The target was a helix-turn-helix protein.

Target sequence: MFKNQADGRKNLVGIKIHEVRKARGISQRQVADDLNEMGLIIDKNAVQRMESGQRFITDIELITIAKYLDIPLNELMASFSK

Starting antibody Fv, with heavy (HC) and light (LC) chains each numbered sequentially: VH: EVQLVESGGGLVQPGGSLRLSCAASGYTLSYRAMHWVRQAPGKGLEWVGMILSGIDMLRFNPNFKDRFTISADTSKNTAYLQMNSLRAEDTAVYYCATGRPPPKGFAYWGQGTLVTVSS VL: DIQMTQSPSSLSASVGDRVTITCKSSQSINPLSLLLNDLAWYQQKPGKAPKLLIYWASKLQSGVPSRFSGSGSGTDFTLTISSLQPEDFATYYCQQQLYGRVTFGQGTKVEIK

The two are predicted to dock like this:
Amino acid sequence: MFKNQADGRKNLVGIKIHEVRKARGISQRQVADDLNEMGLIIDKNAVQRMESGQRFITDIELITIAKYLDIPLNELMASFSK
Amino acid sequence: EVQLVESGGGLVQPGGSLRLSCAASGYTLSYRAMHWVRQAPGKGLEWVGMILSGIDMLRFNPNFKDRFTISADTSKNTAYLQMNSLRAEDTAVYYCATGRPPPKGFAYWGQGTLVTVSS
Amino acid sequence: DIQMTQSPSSLSASVGDRVTITCKSSQSINPLSLLLNDLAWYQQKPGKAPKLLIYWASKLQSGVPSRFSGSGSGTDFTLTISSLQPEDFATYYCQQQLYGRVTFGQGTKVEIK
């Protein structure tokens, strides 16, 4: 049985989420609050686990996160295509 | 808080070039989209383009793609609009604008800088 | 690209009137049926930069009077001023911002009559 993981992570985009959040001076709590306002119901711990790769990210979540970051999904994911 | 200040506008002859600057303070430019918007006298708002320098993302209104370029210098927290082969119809006030995540429209605008293209 | 068409192009109204401005997009700006419409409304007075009034079609920007409201989804959007005030005589623009690509409506000038 294969785990659904890459390099020990359950998601790749969490790396970019962390980078952008830190550069914008936004807490994980604020990301969670903003996503809730957009209709994605998650808490601070879910954001932390997304960033650390300990949680899967669904396609609906990913589309919402791309809107949140104001980045087209294909460009958000391109940072991992090398 | 966030402030945007445009500069570099002025009188230029047709066929000339001009570089506008948008100096930002109160945030880090590399992870926010910086938009250029222009407004000809008596006319509406027209989006020129945007840069999100942290991922090297550029988007342009097709009407400007061959004559205008957008760049940023993150060490100076400044975005630039390079305008070449200027025409009379490029006469406008040029604004820079941005917002905070999540994208909620443009909450922050500069004061604008006037570009006049005339013989 | 997505075109935004406002109507009317101009209108004359008196203080106290209810004013309605519409904005239509050439295609849906909520293409995945998510609840979030990337549609904003701006007010602009002569010689000034635009001021954000409404975002996500219906959310009131901080510091904007409650007489302003927005509604609509998909392709059809409306800005309403419930009781026009002297400071509301201005030009109004709608704007879409789907994935960092921006289009403004052509504007609606609201004049005193």

All structures and binding effects described here were computational predictions rather than measurements.

## Mutant 1

HC K104H replaced a lysine salt-bridged to target E37, and LC W56H a tryptophan resting on target E37 and M38. Under this variant, predicted interaction with the target was about the same, so the starting design stayed. Neither histidine held a steady contact, suggesting that the original contacts were dispensable.

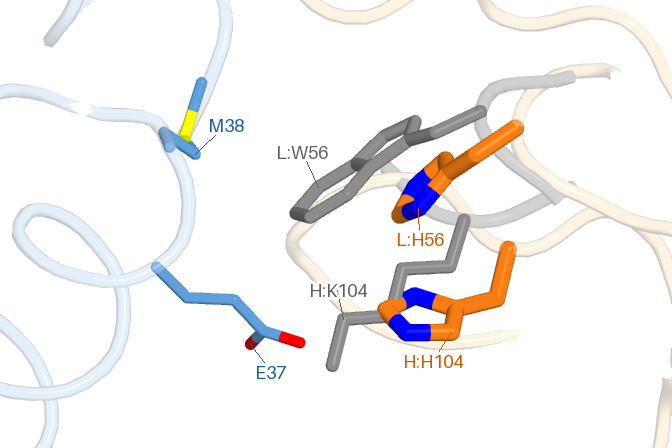
LC W56H and HC K104H near target E37 and M38, with old side chains gray, new ones orange and target residues blue. Throughout, dashed lines are the polar contacts of just the one model drawn; the text follows the consensus of the predictions, so the two can differ.

## Mutant 2

Here HC Y31I and L52T were examined. Y31 had contacted target V20, A23 and R24, while L52 grazed target D70 and I71. Predicted binding hardly changed, and neither swap was kept. I31 packed against R24 alone, and T52 remained peripheral. HC R59 lost its salt bridge to target E75, perhaps offset by LC D38 meeting target K67.

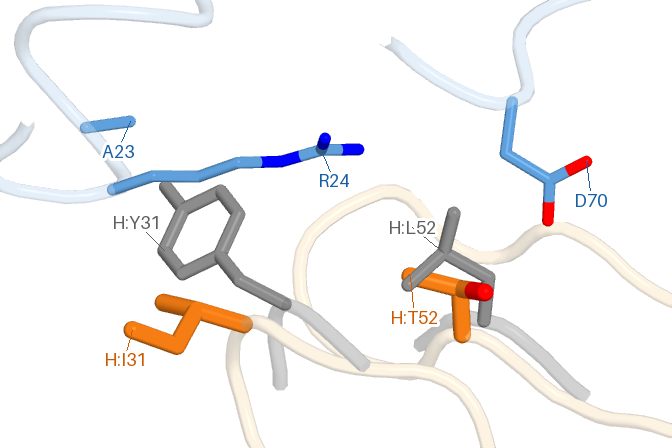
HC Y31I and L52T with target A23, R24 and D70.

## Mutant 3

HC R32 brushed target R24, and HC I55 lay against target I71. With R32H and I55L swapped in, the binder was predicted to bind much like the best design so far, which stayed. H32 packed on R24 and L55 added target V20, but this extra contact apparently counted for little.

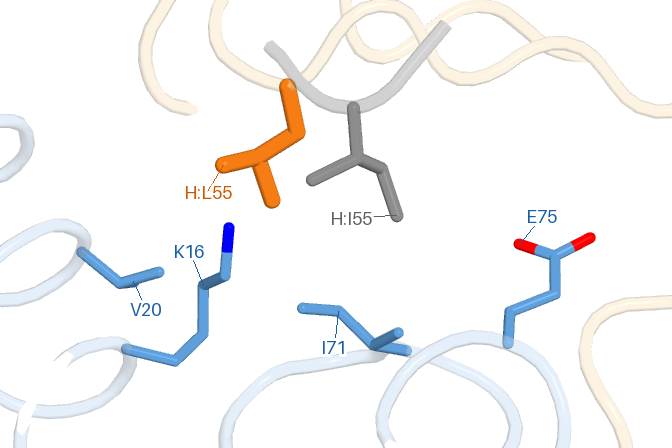
HC I55L with target K16, V20, I71 and E75.

## Mutant 4

HC Y31N was paired with LC L36P. Y31 had touched target V20, A23 and R24, and L36 target M38 and K67. Predicted interaction was favoured, making this the best design so far. N31 kept a backbone hydrogen bond with R24, and P36 kept both contacts. LC Y99 gained target A66, D70 and I71. Proline may have steadied CDR-L1, though neither swap was tested alone.

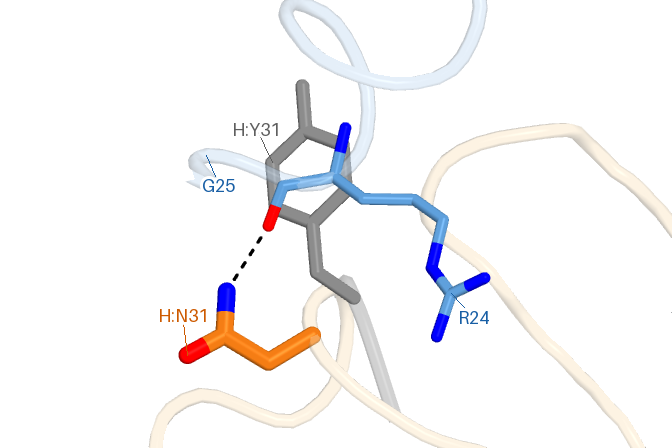
HC Y31N with target R24 and G25.

## Mutant 5

HC G54N changed a glycine skimming target A23, and LC W56L the tryptophan on target E37 and M38. Predicted binding was diminished, and both were dropped. L56 retained only E37, N54 found no stable partner, and the binder shifted, losing contacts with target V20 and R24. Since mutant 1 had tolerated losing W56, the glycine swap was the likelier cause.

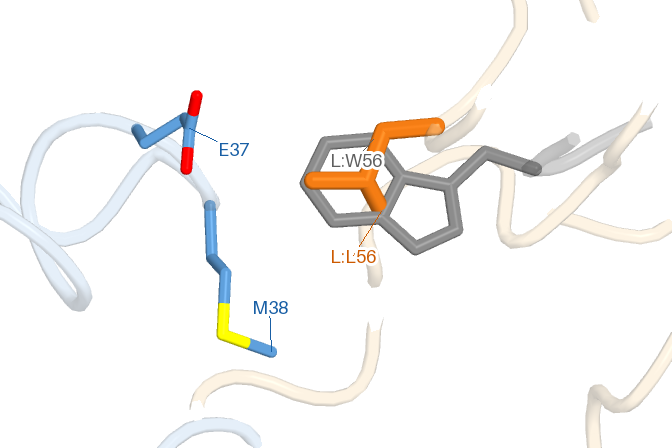
LC W56L with target E37 and M38.

## Mutant 6

HC M57 only grazed target D70 and I71, as LC L34 did target M38. With HC M57Y and LC L34N, the binder ended up stronger in the prediction and became the best design so far. Y57 packed against target I71 and E75 and hydrogen-bonded to E75, while N34 stayed marginal. The ring probably supplied surface that methionine had not, although the pairing left credit uncertain.

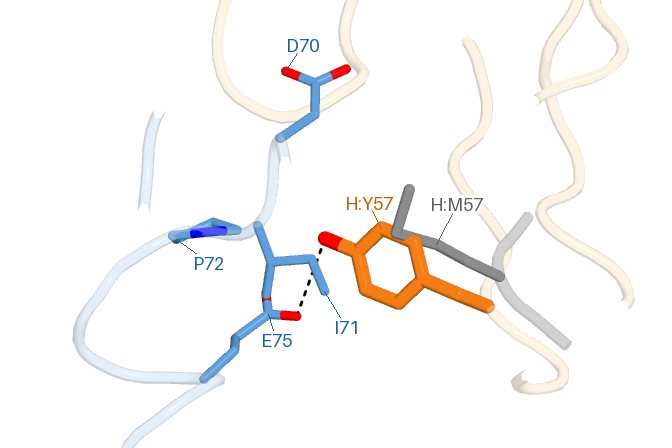
HC M57Y with target D70, I71, P72 and E75.

## Mutant 7

HC G54D altered the glycine beside target A23, and HC R59Y an arginine salt-bridged to target E75. Under this variant, predicted interaction was disfavoured, and neither was retained. D54 formed a salt bridge with target R24, but Y59 made no lasting contact and HC Y57 lost its hydrogen bond. The new charge pair may not have repaid the losses around E75.

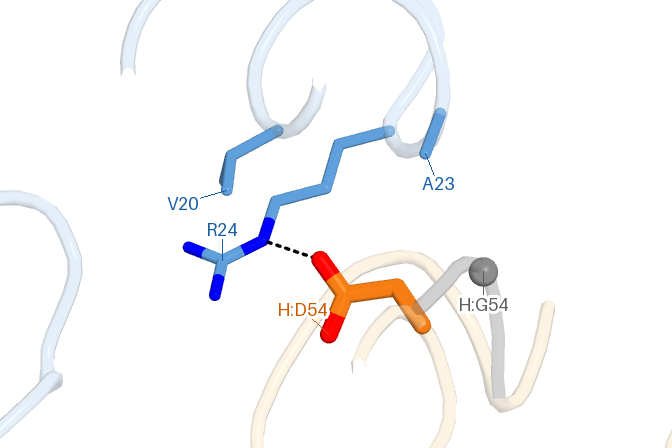
HC G54D with target V20, A23 and R24.

## Mutant 8

Here HC S30G and K104E were examined. S30 had brushed target A23 and R24, and K104 had paired with target E37. Predicted binding fell, so both were discarded. G30 remained peripheral, while E104 put a negative charge beside E37. Histidine had been tolerated there, so repulsion seemed a better explanation than the missing salt bridge.

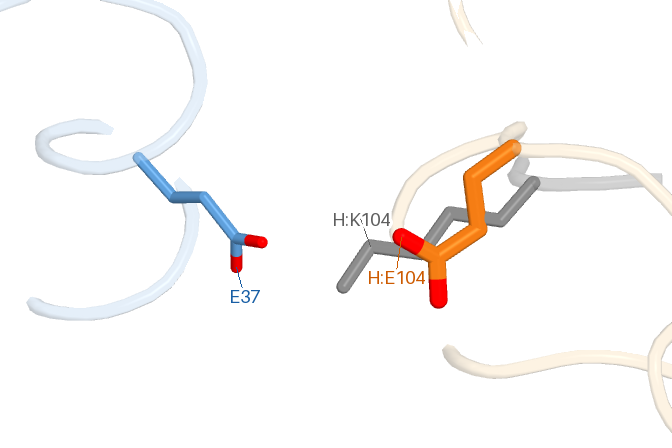
HC K104E with target E37.

## Mutant 9

LC P36 sat on target M38, and LC Y99 on target A66, K67 and P72. Swapping in P36L and Y99F gave a weaker predicted binder, which was set aside. Both new residues kept those contacts and added others, but LC L35 left K67 and HC Y57 lost its hydrogen bond. Losing proline's rigidity or tyrosine's hydroxyl could have unsettled these neighbours.

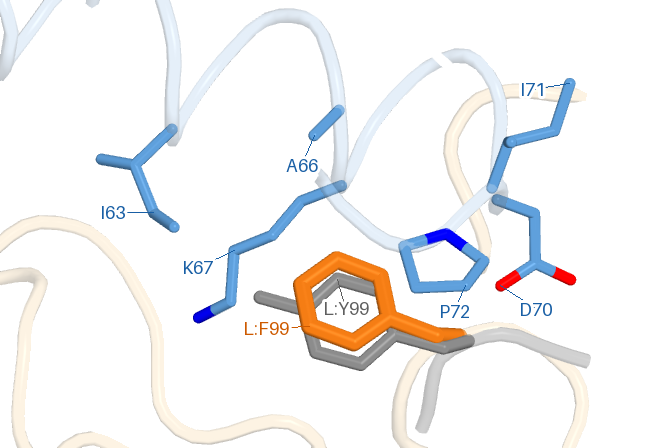
LC Y99F with target I63, A66, K67, D70, I71 and P72.

## Mutant 10

HC I55H replaced an isoleucine on target V20, and LC L35Y a leucine on target T64 and K67. Predicted interaction was strongly disfavoured, and neither went forward. H55 hydrogen-bonded to target K16 and Y35 to T64, but the V20 and K67 packing disappeared. New polar bonds seemed poor compensation for lost aliphatic packing.

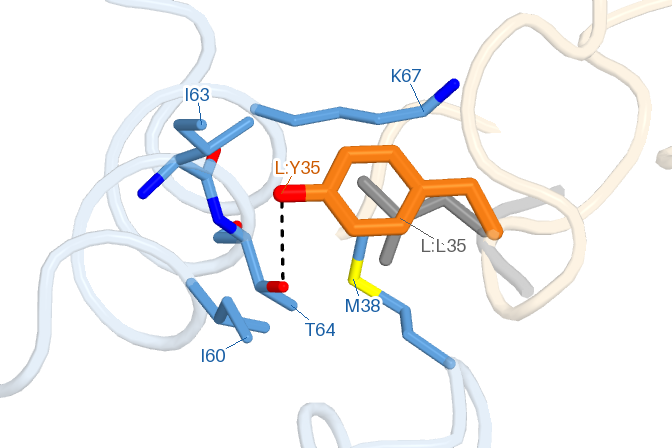
LC L35Y with target M38, I63, T64 and K67.

## Mutant 11

HC G54K changed the glycine next to target A23, and HC Y57F the tyrosine on target I71 and E75. Predicted binding was greatly diminished, and the pair was dropped. K54 packed against A23, while F57 kept its packing but could not hydrogen-bond to E75. The missing hydroxyl may have mattered, but every mutant replacing G54 lost ground, hinting that CDR-H2 needed glycine's backbone freedom.

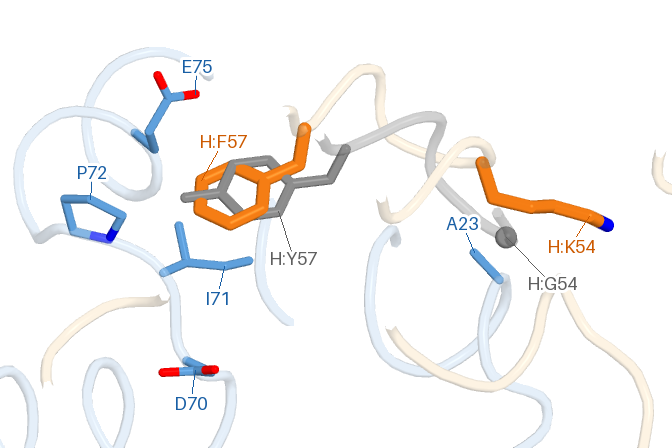
HC Y57F and G54K with target A23, I71 and E75.

## Mutant 12

LC P36 touched target M38, and LC Y99 covered target A66, K67 and P72. With P36I and Y99M swapped in, the binder ended up weaker in the model, so neither stayed. I36 still reached M38, but M99 had no steady contact. A flexible chain apparently could not replace the ring's broad face.

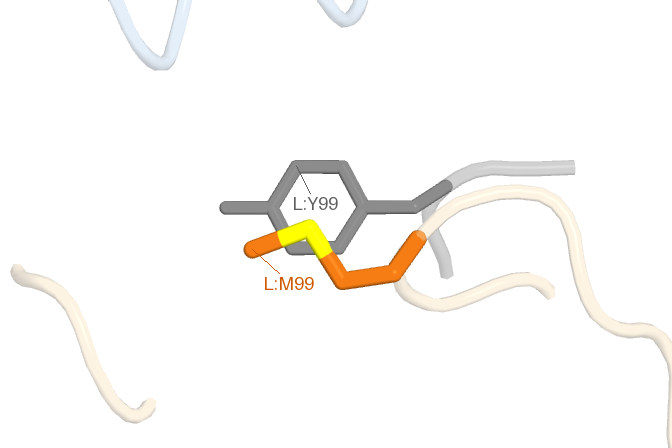
LC Y99M, with no target residue near enough to be drawn.

## Mutant 13

HC N31P and L52N altered two residues that lightly touched target R24, with N31 also near target G25. Predicted interaction was heavily disfavoured, and both were abandoned. P31 packed on target A23 and R24, and N52 remained marginal. These local contacts did not explain the drop, though links to target K67, D70 and E75 were lost elsewhere.

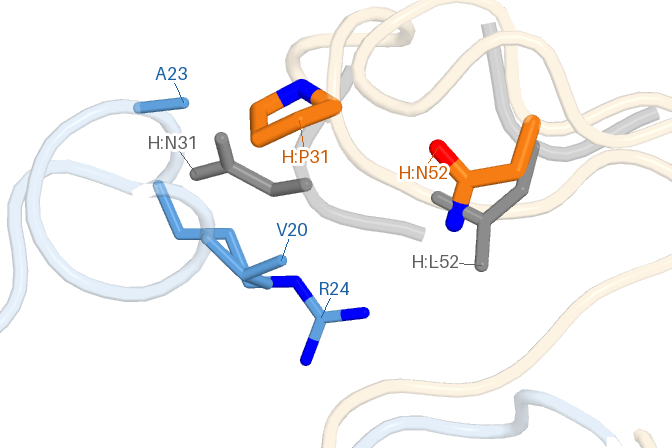
HC N31P and L52N with target V20, A23 and R24.

## Mutant 14

Here HC I55M and LC Y99L were examined. I55 had rested on target V20, and Y99 on target A66, K67 and P72. Predicted binding fell sharply, and neither swap was kept. M55 extended to target I71 and E75 while HC Y57 lost I71 and its hydrogen bond, possibly through crowding. L99 held no stable contact, again suggesting a need for an aromatic ring.

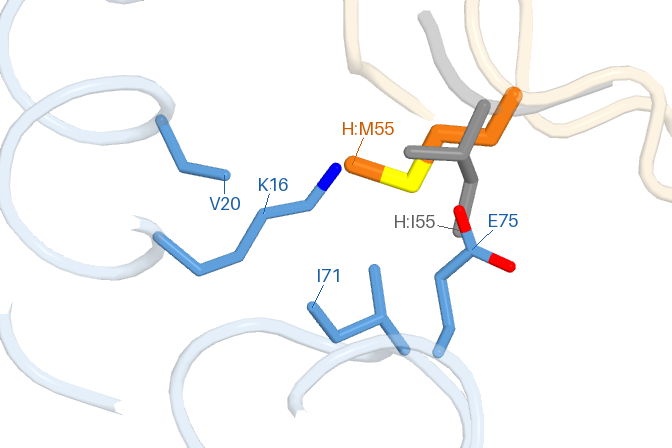
HC I55M with target K16, V20, I71 and E75.

## Mutant 15

LC L35 lay against target T64 and K67, and LC P36 against target M38. Swapping in L35D and P36F produced a much weaker predicted binder, which was discarded. F36 touched M38 and K67, but D35 engaged nothing steadily despite the nearby positive charge. Position 35 probably needed to pack against lysine's hydrocarbon stem.

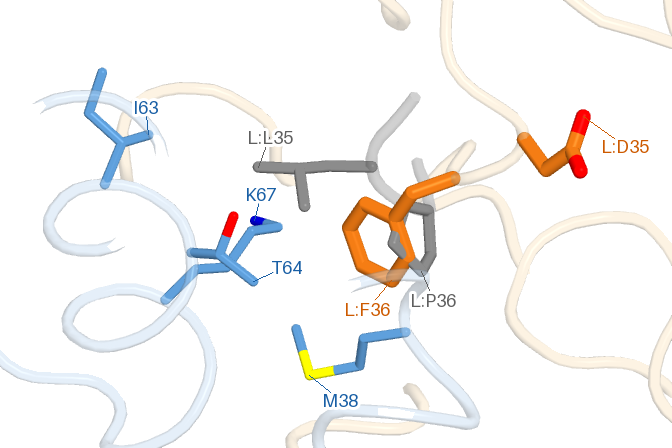
LC P36F and L35D with target M38, I63, T64 and K67.

## Mutant 16

HC Y57R alone replaced the tyrosine that packed on target I71 and hydrogen-bonded to target E75. Predicted interaction was disfavoured, so tyrosine stayed. R57 kept I71, salt-bridged to E75 and hydrogen-bonded to the backbone of target D70. The costs of immobilising and desolvating arginine may have outweighed those bonds.

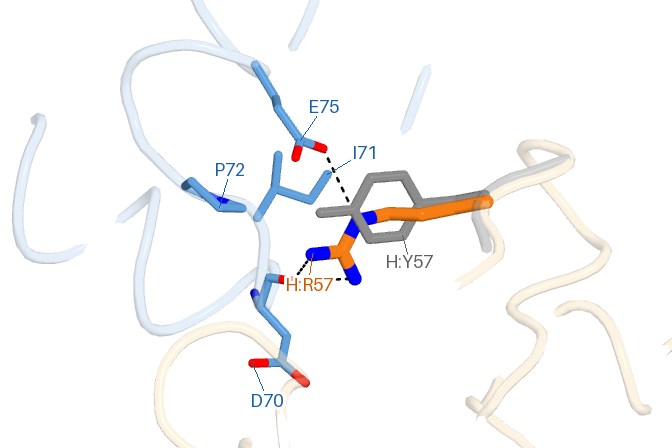
HC Y57R with target D70, I71, P72 and E75.

## Mutant 17

Here HC P101L was examined, changing a CDR-H3 proline that only skimmed target R24 and D34. Predicted binding was enhanced, making this the best design so far. L101 packed against target I26 and Y68, and HC P102 gained target E37. Leucine likely reached a hydrophobic patch that the compact proline had left underfilled.

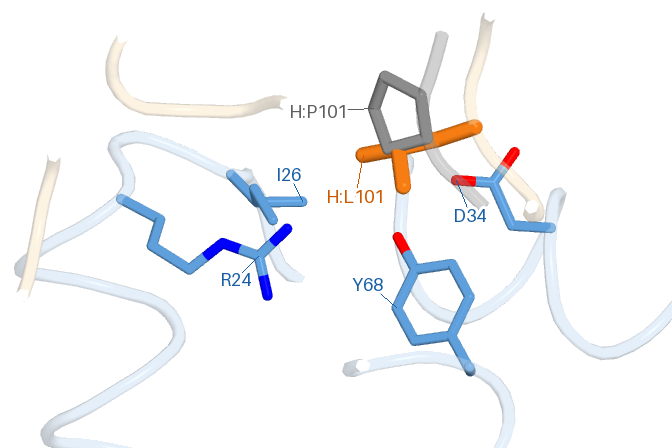
HC P101L with target R24, I26, D34 and Y68.

## Mutant 18

HC L52 now packed on target R24, and LC D38 formed a salt bridge with target K67. With HC L52A and LC D38T swapped in, the binder ended up stronger in the prediction, and both were kept. T38 packed against K67, while A52 barely reached R24. HC N31 and L101 packed against R24 instead, perhaps using the freed space. The gain came despite lost hydrogen bonds from N31 and HC Y57, and could not be assigned to either swap.

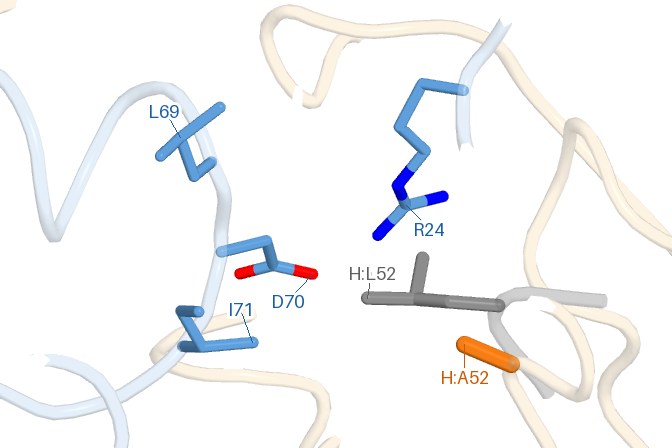
HC L52A with target R24, L69, D70 and I71.

## The resulting design

Mutant 18 was the best overall, with a confidently modelled interface and far better predicted binding than the start. It carried HC Y31N, L52A, M57Y and P101L, plus LC L34N, L36P and D38T.

Final sequence: VH: EVQLVESGGGLVQPGGSLRLSCAASGYTLSNRAMHWVRQAPGKGLEWVGMIASGIDYLRFNPNFKDRFTISADTSKNTAYLQMNSLRAEDTAVYYCATGRLPPKGFAYWGQGTLVTVSS VL: DIQMTQSPSSLSASVGDRVTITCKSSQSINPLSNLPNTLAWYQQKPGKAPKLLIYWASKLQSGVPSRFSGSGSGTDFTLTISSLQPEDFATYYCQQQLYGRVTFGQGTKVEIK

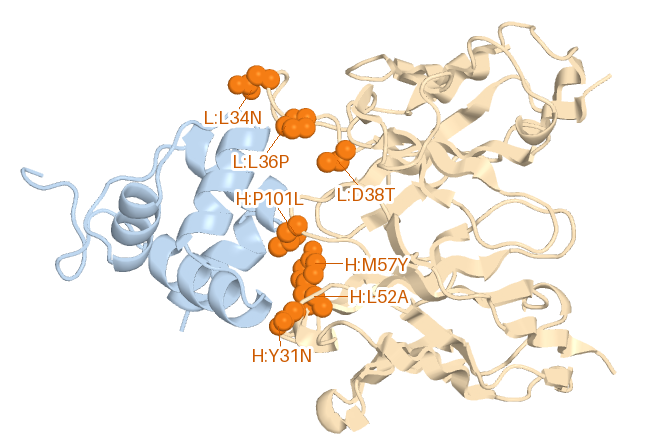
The final complex, with the target pale blue, the binder pale orange and side chains differing from the start as orange spheres.

## What the target wanted

The predictions favoured close packing across the target's stretch from I63 to E75. Tyrosine suited HC 57, against target I71, P72 and E75, and LC 99, against target A66 and D70 through P72. Leucine at HC 101 covered target R24, Y68 and L69, the only gain traced to a single swap.

Paired swaps gave softer support for leucine at LC 35 and threonine at LC 38 against target K67, proline at LC 36 against target M38, an aliphatic residue at HC 55 against target V20, and alanine at HC 52.

The predictions argued against replacing HC G54, placing an acid near target E37, or removing either tyrosine's ring. Adding salt bridges or hydrogen bonds was an unreliable route to stronger predicted binding, especially when they displaced nonpolar packing.